# Fitting a nanobody to an ArsR family regulator

A lone tyrosine, set in a helix, marked the binding site on this ArsR family transcriptional regulator from Oceanospirillales. The site also took in other helical residues, strands and a short loop.

Target sequence: MNFAEIVTQQQRLLILQMLEQDAAYSHNEGVLQSGLQYMGHAISRDALRASMDWLSDVALITVSEMPGVGKIAKITARGLDVARGLTTVTGVARPQPGA

Starting nanobody: QVQLVESGGGLVQPGGSLRLSCAASGFTFRFSIMSWVRQAPGEGFEWVSSILGRGMRFDGDSAKGRFTTSRDDAKNTLYLQMSNLQPEDTGVYYCATGDGIKYPSEYTSWGQGTQVTVSS

In silico complex, binder last:
Amino acid sequence: MNFAEIVTQQQRLLILQMLEQDAAYSHNEGVLQSGLQYMGHAISRDALRASMDWLSDVALITVSEMPGVGKIAKITARGLDVARGLTTVTGVARPQPGA
Amino acid sequence: QVQLVESGGGLVQPGGSLRLSCAASGFTFRFSIMSWVRQAPGEGFEWVSSILGRGMRFDGDSAKGRFTTSRDDAKNTLYLQMSNLQPEDTGVYYCATGDGIKYPSEYTSWGQGTQVTVSS
């Protein structure tokens, strides 16, 4: 697995973890992009949307859209299990122990 | 039209406390990043804190241990509880929103600010 794949899989995990930590289990794309940037992952809006689409395709999140807000991700029950390290999905980094 | 209106500033003695409020309208507050920024006389902007959702808070070094940022999505209001204020905390405190954390250059809307003066 090359470096770019490792970084992408870590970004997917971070998205799930941000959603898991929200009381409503949801964030819009702007919040997710800003959160990733703060954690050292400055990615384009297109790259973020690609990760959201990927996560939606494997049923770890659902994506909706709201005027003035943009795309909204909501984590699924399976996505919560992945974010918490209770299960694994190929393409998403595993949470580190003690992290 | 986005509107942000700060209040609660004033004169306080060193060691004192203030609670700032920011009333927001004209956007979907629940899905916004809200931030506090301050500007001391003759200085540039200093990021104080940002808050995402209902408890994801990121604090600047000056805020840690003394200031608490919170939000009430039902009232569209951002708060900053400041304690143990010191003269170096004197400045204008701004409420801001935008797609950024930590970096005021990324904020798209700003309030007009509220003055905080810490003096004996």

All structures and outcomes here were computed, and none was measured. Residues are numbered sequentially along each chain, not by an antibody scheme. Each candidate was made from, and compared with, the best design so far, called the current lead.

## 1. Gly55Asn

Gly55, in the binder's CDR2, had no steady contact with the target. With Gly55Asn, the complex was predicted to be about as stable as before. The asparagine only grazed target Gln21, apparently too lightly to matter, and the starting design remained the current lead.

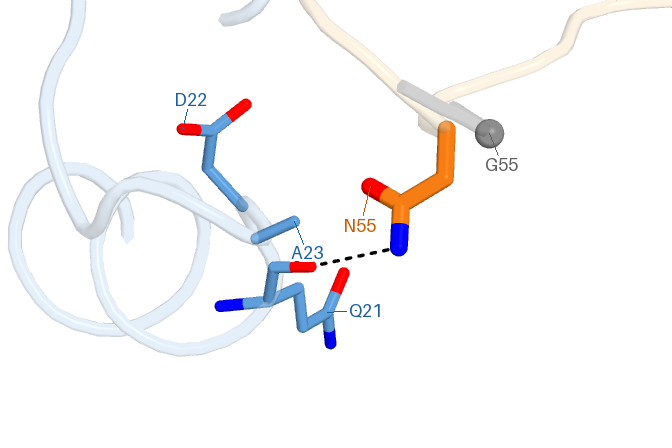
Gly55Asn near target Gln21, Asp22 and Ala23, with the old side chain gray, the new one orange and target residues blue. Here and below, any dashes link polar atoms that lie close in one sampled model; the text goes by what most predictions agree on, which may be fewer bonds.

## 2. Asp99Glu

Asp99, in CDR3, made a backbone hydrogen bond with target Ser34. With Asp99Glu, the modelled binder held the target more firmly and became the current lead. Glu99 formed a salt bridge with target Arg45, probably because its extra methylene carried the same negative charge farther out.

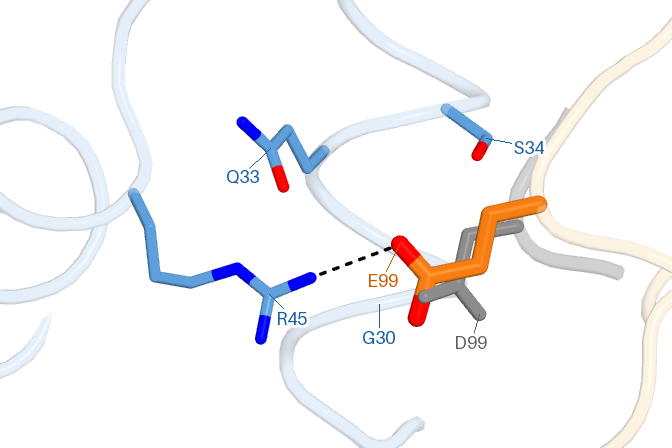
Asp99Glu with target Gly30, Ser34 and Arg45.

## 3. Phe31Leu + Ser32Tyr + Gly100Ser

In CDR1, Phe31 lay against target Asn28, Met66, Val69 and Ile72, while Ser32 had no steady partner. Gly100, in CDR3, brushed target Ser34. With all three changed, the predicted complex seemed more loosely bound, and the candidate was dropped. No reliable pose emerged, and this result alone could not single out a cause.

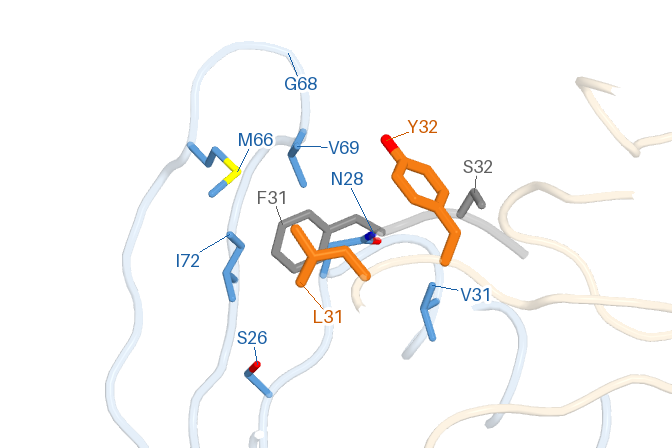
Phe31Leu and Ser32Tyr with target Asn28, Met66, Val69 and Ile72.

## 4. Ser32Tyr

Ser32, with no steady target contact, was next changed alone. Predicted affinity decreased, and the current lead stood. The binder again lacked a dependable placement, so contacts offered no explanation, but the tyrosine was enough to hurt in this background.

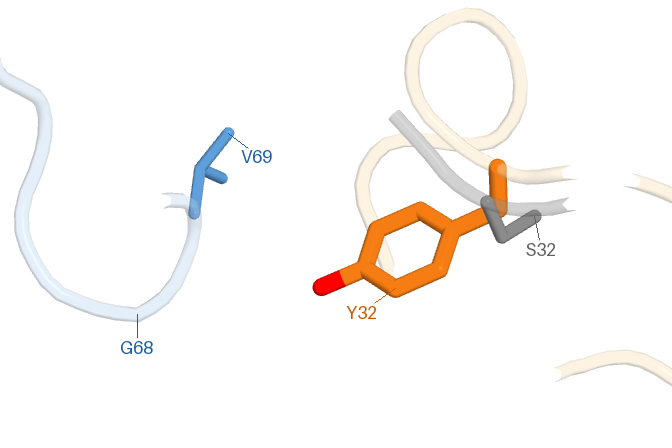
Ser32Tyr near target Gly68 and Val69.

## 5. Arg30Ser + Ser32Tyr + Gly55Asn

Arg30, in CDR1, skimmed target Ser26, Ser32 had no regular partner, and Gly55 grazed target Gln21. Following the three changes, computed affinity increased, and this candidate became the current lead.

Ser30 and Asn55 made backbone hydrogen bonds with target His27 and Gln21 respectively, and Tyr32 lightly touched target Asn28, Val31 and Val69. Binder Leu52 gained contacts with target Met18 and Gln21. Binder Phe31 traded target Asn28 and Val69 for Ser26, and binder Thr28 also left Val69. Shortening residue 30 may have let the binder settle differently and accommodate the tyrosine, but Arg30Ser was never tested alone.

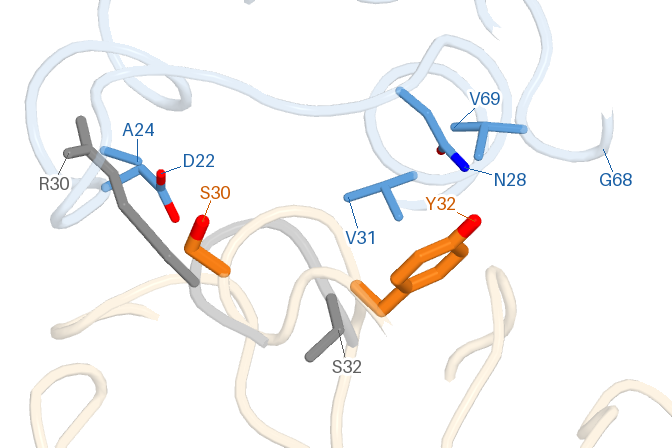
Arg30Ser and Ser32Tyr near target Asp22, Asn28, Val31 and Val69, with the old binder laid onto the new pose.

## 6. Glu99Asn

Glu99 now lay against target Asn28, Gly30 and Val31, with a hydrogen bond to Asn28 and a backbone one with Ser34. Once it became asparagine, the binder was expected to bind more loosely, and glutamate was kept. Asn99 preserved both bonds but lost the packing against Asn28. Although backbone bonds appeared elsewhere, a shorter, neutral side chain seemed to suit this spot less well.

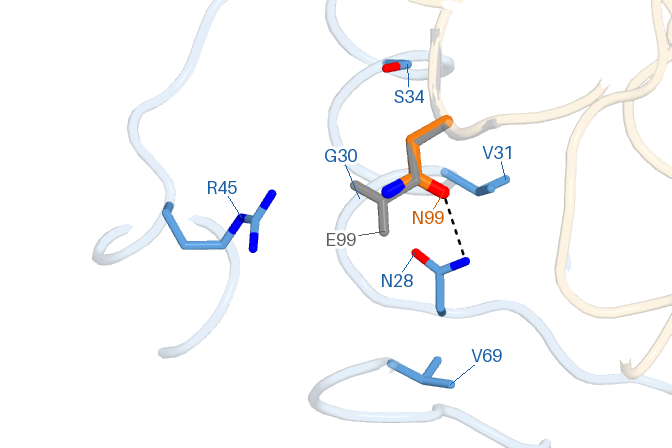
Glu99Asn with target Asn28, Gly30, Val31, Ser34 and Arg45.

## 7. Tyr32Leu

Tyr32 made only glancing contact with target Asn28, Val31 and Val69. With leucine there, the complex was predicted to be far less stable, and the change was discarded. Leu32 brushed only Val31. Binder Met56 gained target Gln17, but binder Leu52 lost its backbone bond with target Gln21. The tyrosine may have supported the pose more than its light contacts suggested.

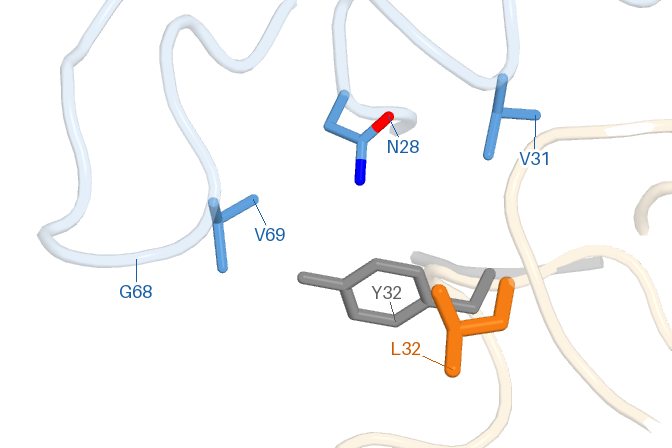
Tyr32Leu with target Asn28, Val31 and Val69.

## 8. Leu52Thr

Leu52, in CDR2, nestled against target Met18, His27 and Val31 and made a backbone hydrogen bond with Gln21. With Leu52Thr, the modelled binder held the target much less firmly, so leucine stayed. No trustworthy pose was found. Threonine, shorter and more polar, probably could not cover this largely nonpolar patch.

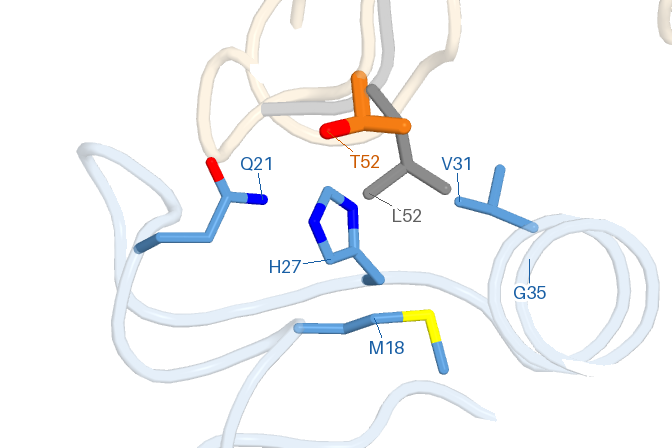
Leu52Thr, laid onto the earlier pose, with target Met18, Gln21, His27 and Val31.

## 9. Tyr32Val

Tyr32, at the fringe of target Asn28, Val31 and Val69, was changed to valine. The predicted complex seemed far more loosely bound, and the current lead was unchanged. The binder's position became uncertain. As with leucine, a smaller aliphatic group apparently could not replace the phenolic ring.

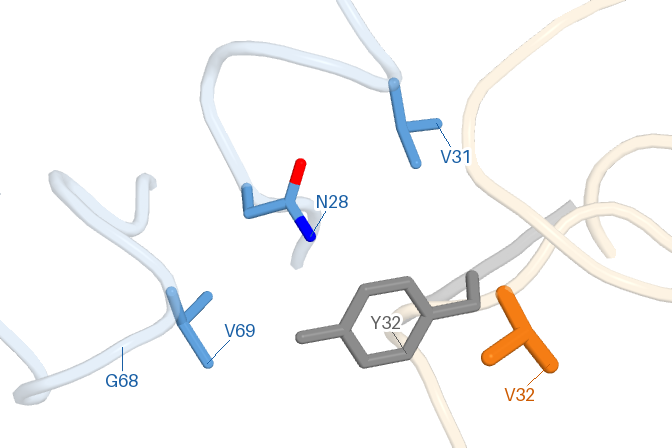
Tyr32Val with target Asn28, Val31 and Val69.

## 10. Glu99Ser

Glu99 spanned target Asn28, Gly30, Val31 and Ser34. As a result of Glu99Ser, computed affinity fell sharply, and the change was rejected. No convincing pose remained. Aspartate, asparagine and serine had each fared worse than glutamate, which suggested that reach mattered, perhaps together with charge.

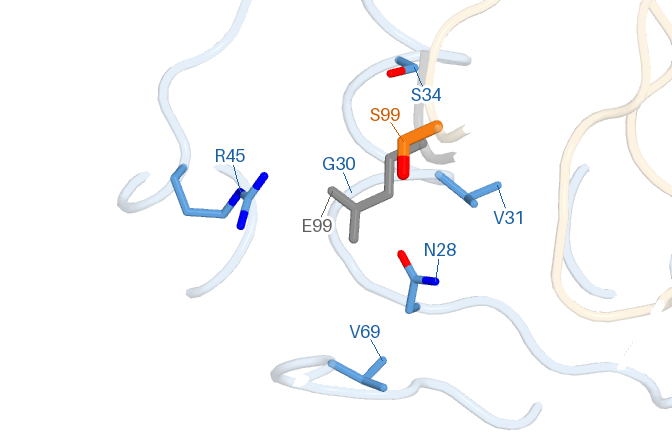
Glu99Ser with target Asn28, Gly30, Val31, Ser34 and Arg45.

## 11. Leu52Ile

Leu52, in contact with target Met18, Gln21, His27 and Val31, was exchanged for its isomer. Predicted affinity decreased relative to the current lead, which was retained. Ile52 kept His27 and Val31 but lost Met18 and the bond with Gln21, while packing on Gln21 passed from binder Met56 to binder Arg54. Isoleucine, like threonine, branches next to the backbone, a shape that probably fitted poorly here.

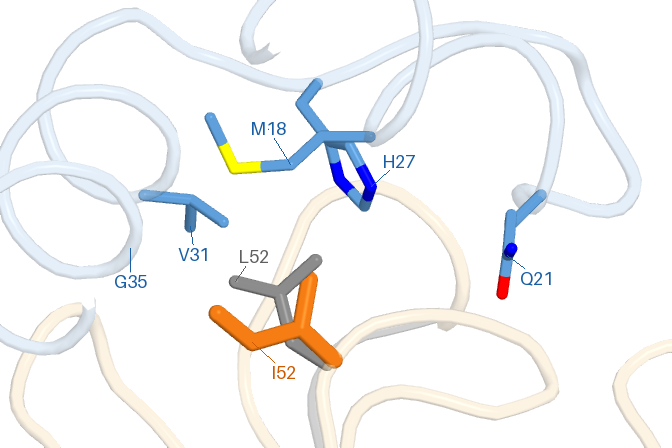
Leu52Ile with target Met18, Gln21, His27 and Val31.

## 12. Ile33Phe + Leu52Phe + Phe58Ile

Ile33 and Leu52 both rested on target Val31, with Leu52 also reaching Met18, Gln21 and His27. Phe58, in CDR2, leaned on target Tyr38. Once all three changes were made, the binder was expected to bind far more loosely, and none was kept. The pose was unresolved. Two new rings may have crowded Val31, though the loss of the ring at 58 could also have been responsible.

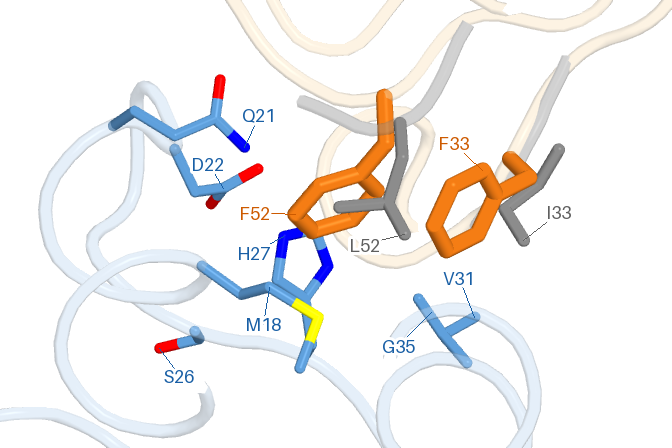
Leu52Phe and Ile33Phe, laid onto the earlier pose, with target Met18, His27 and Val31.

## 13. Ser30Met + Arg54Ser + Met56His

Ser30 had a backbone hydrogen bond with target His27. In CDR2, Arg54 bonded to target Gln21, including backbone to backbone, and Met56 lay on target Met18 and Gln21. With these changes, the complex was predicted to be much less stable, and the candidate was set aside. It gave no reliable pose. Histidine may have been a poor substitute for flexible, nonpolar methionine, but the effects could not be separated.

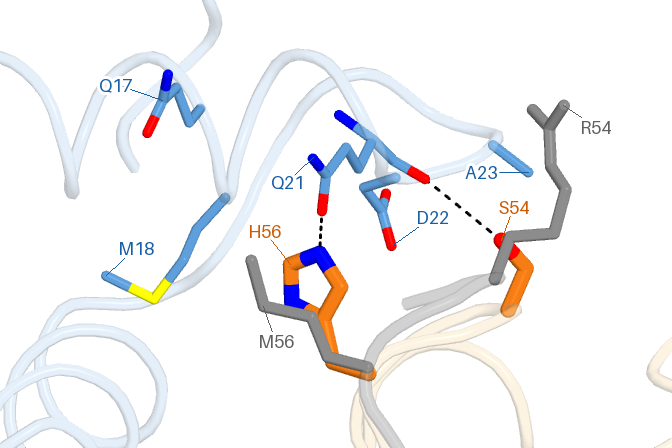
Met56His and Arg54Ser with target Gln17, Met18, Gln21 and Ala23.

## 14. Phe58Gln

Phe58 had one partner, target Tyr38. With Phe58Gln, the modelled binder held the target far less firmly, so phenylalanine remained. The binder could not be placed with confidence. A flexible amide presumably lacked the broad nonpolar face that phenylalanine offered the tyrosine ring.

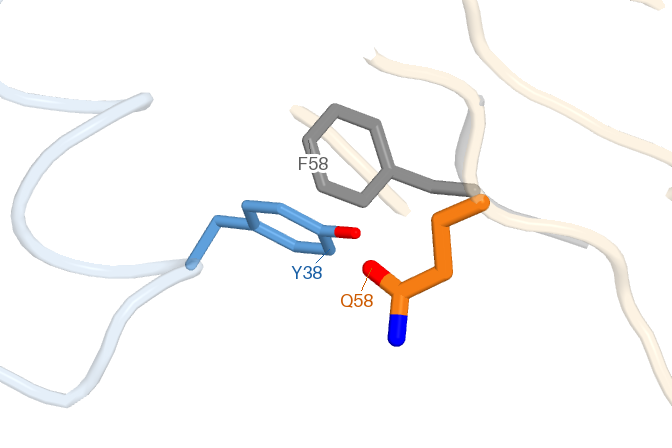
Phe58Gln beside target Tyr38.

## 15. Phe31Leu + Tyr32Phe + Leu52Asn

Phe31 touched target Ser26, Met66 and Ile72 and had a backbone bond with His27. Tyr32 skimmed target Asn28, Val31 and Val69, and Leu52 met target Met18, Gln21, His27 and Val31. With the three changes, the predicted complex seemed much more loosely bound, and the current lead stood. No dependable pose emerged. Polar Asn52 was a plausible cause, given the threonine result, but it was not isolated.

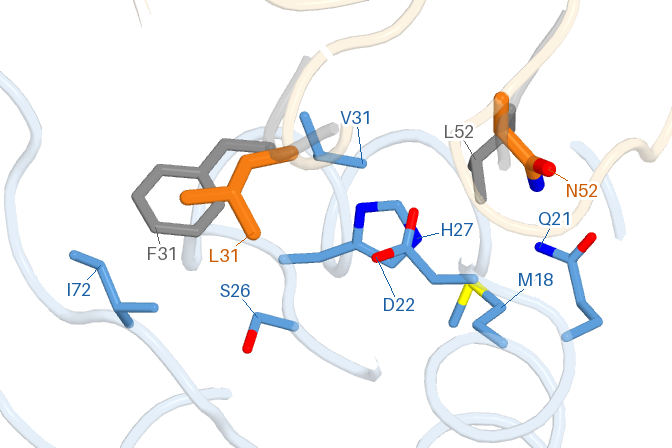
Phe31Leu and Leu52Asn, laid onto the earlier pose, with target Met18, Ser26, His27, Val31 and Ile72.

## 16. Ser30Ala + Ile33Thr + Gly53Asp

Ser30 bonded to target His27, Ile33 rested on target Val31, and Gly53 grazed target Gln21, Asp22 and His27. As a result of the three changes, computed affinity dropped steeply, and none was carried forward. The pose was uncertain. Asp53 may have been repelled by target Asp22, or Thr33 may have covered Val31 poorly.

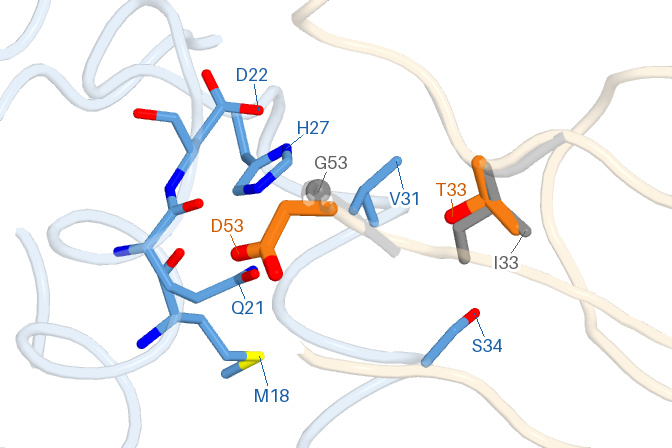
Gly53Asp and Ile33Thr, laid onto the earlier pose, with target Gln21, Asp22, His27 and Val31.

## 17. Phe31Leu

Phe31, lying against target Ser26, Met66 and Ile72 with a backbone bond to His27, was now changed alone. Predicted affinity increased greatly, and this candidate became the current lead.

Leu31 gave up Met66, kept the other contacts and added packing against His27. Framework Trp47 of the binder reached target Tyr38, and binder Met56 gained target Gln17 and a backbone bond with Gln21. The smaller side chain may have let the whole binder sit more snugly. In candidates 3 and 15, accompanying changes or a different background had presumably masked this benefit.

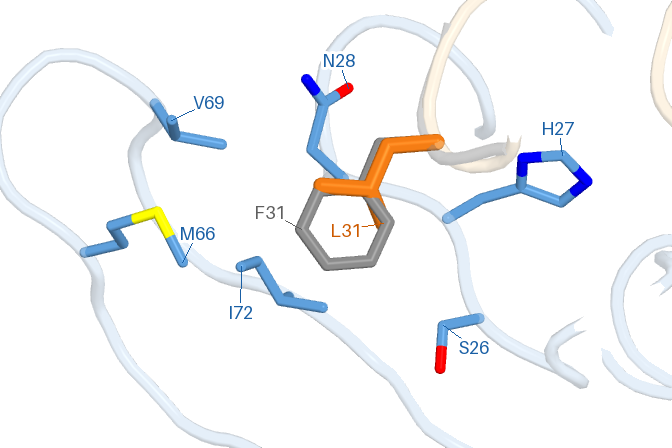
Phe31Leu with target Ser26, His27, Met66 and Ile72.

## 18. Gly100Ser

Gly100 only brushed target Ser34. Once it became serine, the binder was expected to bind far more loosely, and glycine was retained. Ser100 touched Ser34 just as lightly, but binder Ile101 lost that residue. Binder Arg54 lost target Ala23, and binder Met56 traded target Gln17 for Met39. Glycine may have allowed a backbone shape or close approach that serine hindered.

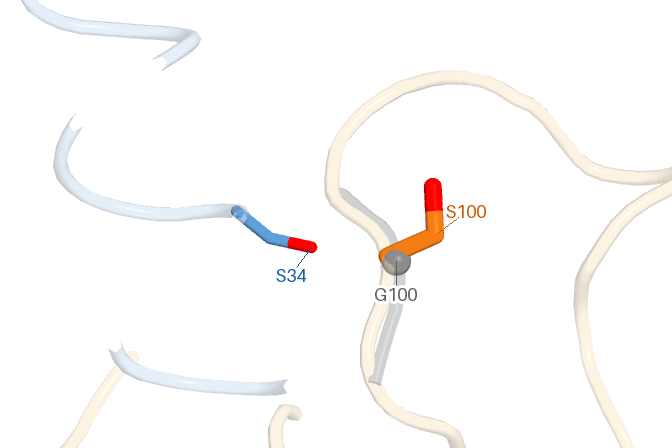
Gly100Ser beside target Ser34.

## 19. Ile101Tyr

Ile101, in CDR3, sat against target Ser34 and Tyr38. With Ile101Tyr, the complex was predicted to be far less stable, and the change was dropped. No credible pose was found. The larger ring was perhaps too bulky for the space along this helix.

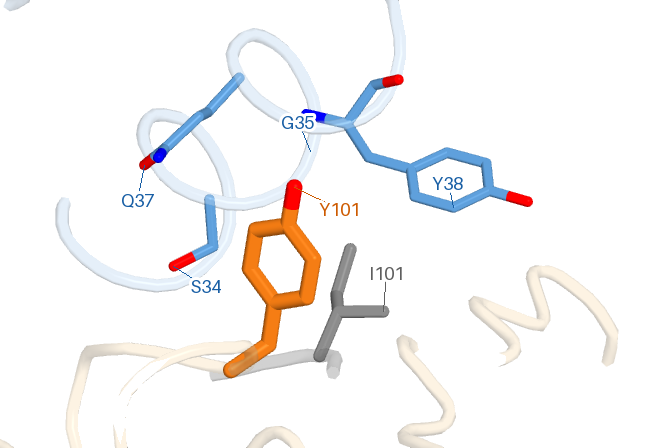
Ile101Tyr with target Ser34, Gly35, Gln37 and Tyr38.

## What this target wants from a binder

Candidate 17 was the best overall. It carried Arg30Ser + Phe31Leu + Ser32Tyr + Gly55Asn + Asp99Glu, had a confidently modelled interface and was predicted to bind far better than the starting design.

Final sequence: QVQLVESGGGLVQPGGSLRLSCAASGFTFSLYIMSWVRQAPGEGFEWVSSILGRNMRFDGDSAKGRFTTSRDDAKNTLYLQMSNLQPEDTGVYYCATGEGIKYPSEYTSWGQGTQVTVSS

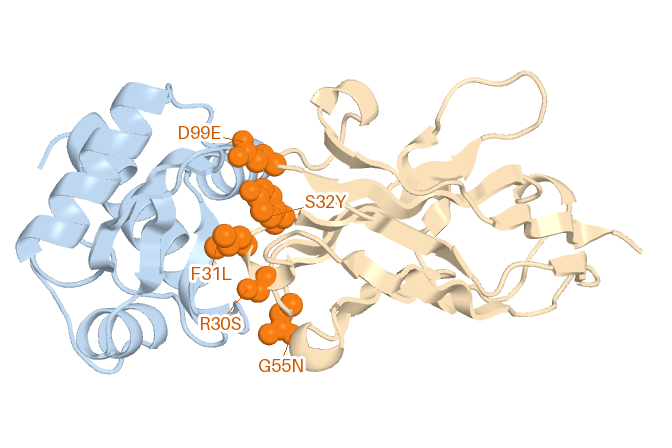
The final complex, with the target pale blue, the binder pale orange and side chains that differ from the start as orange spheres.

The predictions favored nonpolar side chains of the right size and shape. Binder Leu31 suited target Ser26, His27 and Ile72, and binder Leu52 covered target Met18, His27 and Val31, with Ile33 alongside. Target Tyr38 was best served by binder Phe58 and Ile101, joined by Trp47 and Lys102.

Among polar contacts, the favored design placed a long, acidic Glu99 by target Asn28 and Ser34; its early salt bridge with Arg45 was absent from the final model. Binder residues 52, 54, 55 and 56 made backbone hydrogen bonds with target Gln21. Binder Tyr32 was favored only in the company of Ser30 and Asn55.

The predictions argued against shortening binder residue 99, putting polar or beta-branched residues at 52, or replacing Tyr32 with a smaller aliphatic residue. They also disfavored giving up the ring at 58, adding one at 101, or placing even a serine at 100.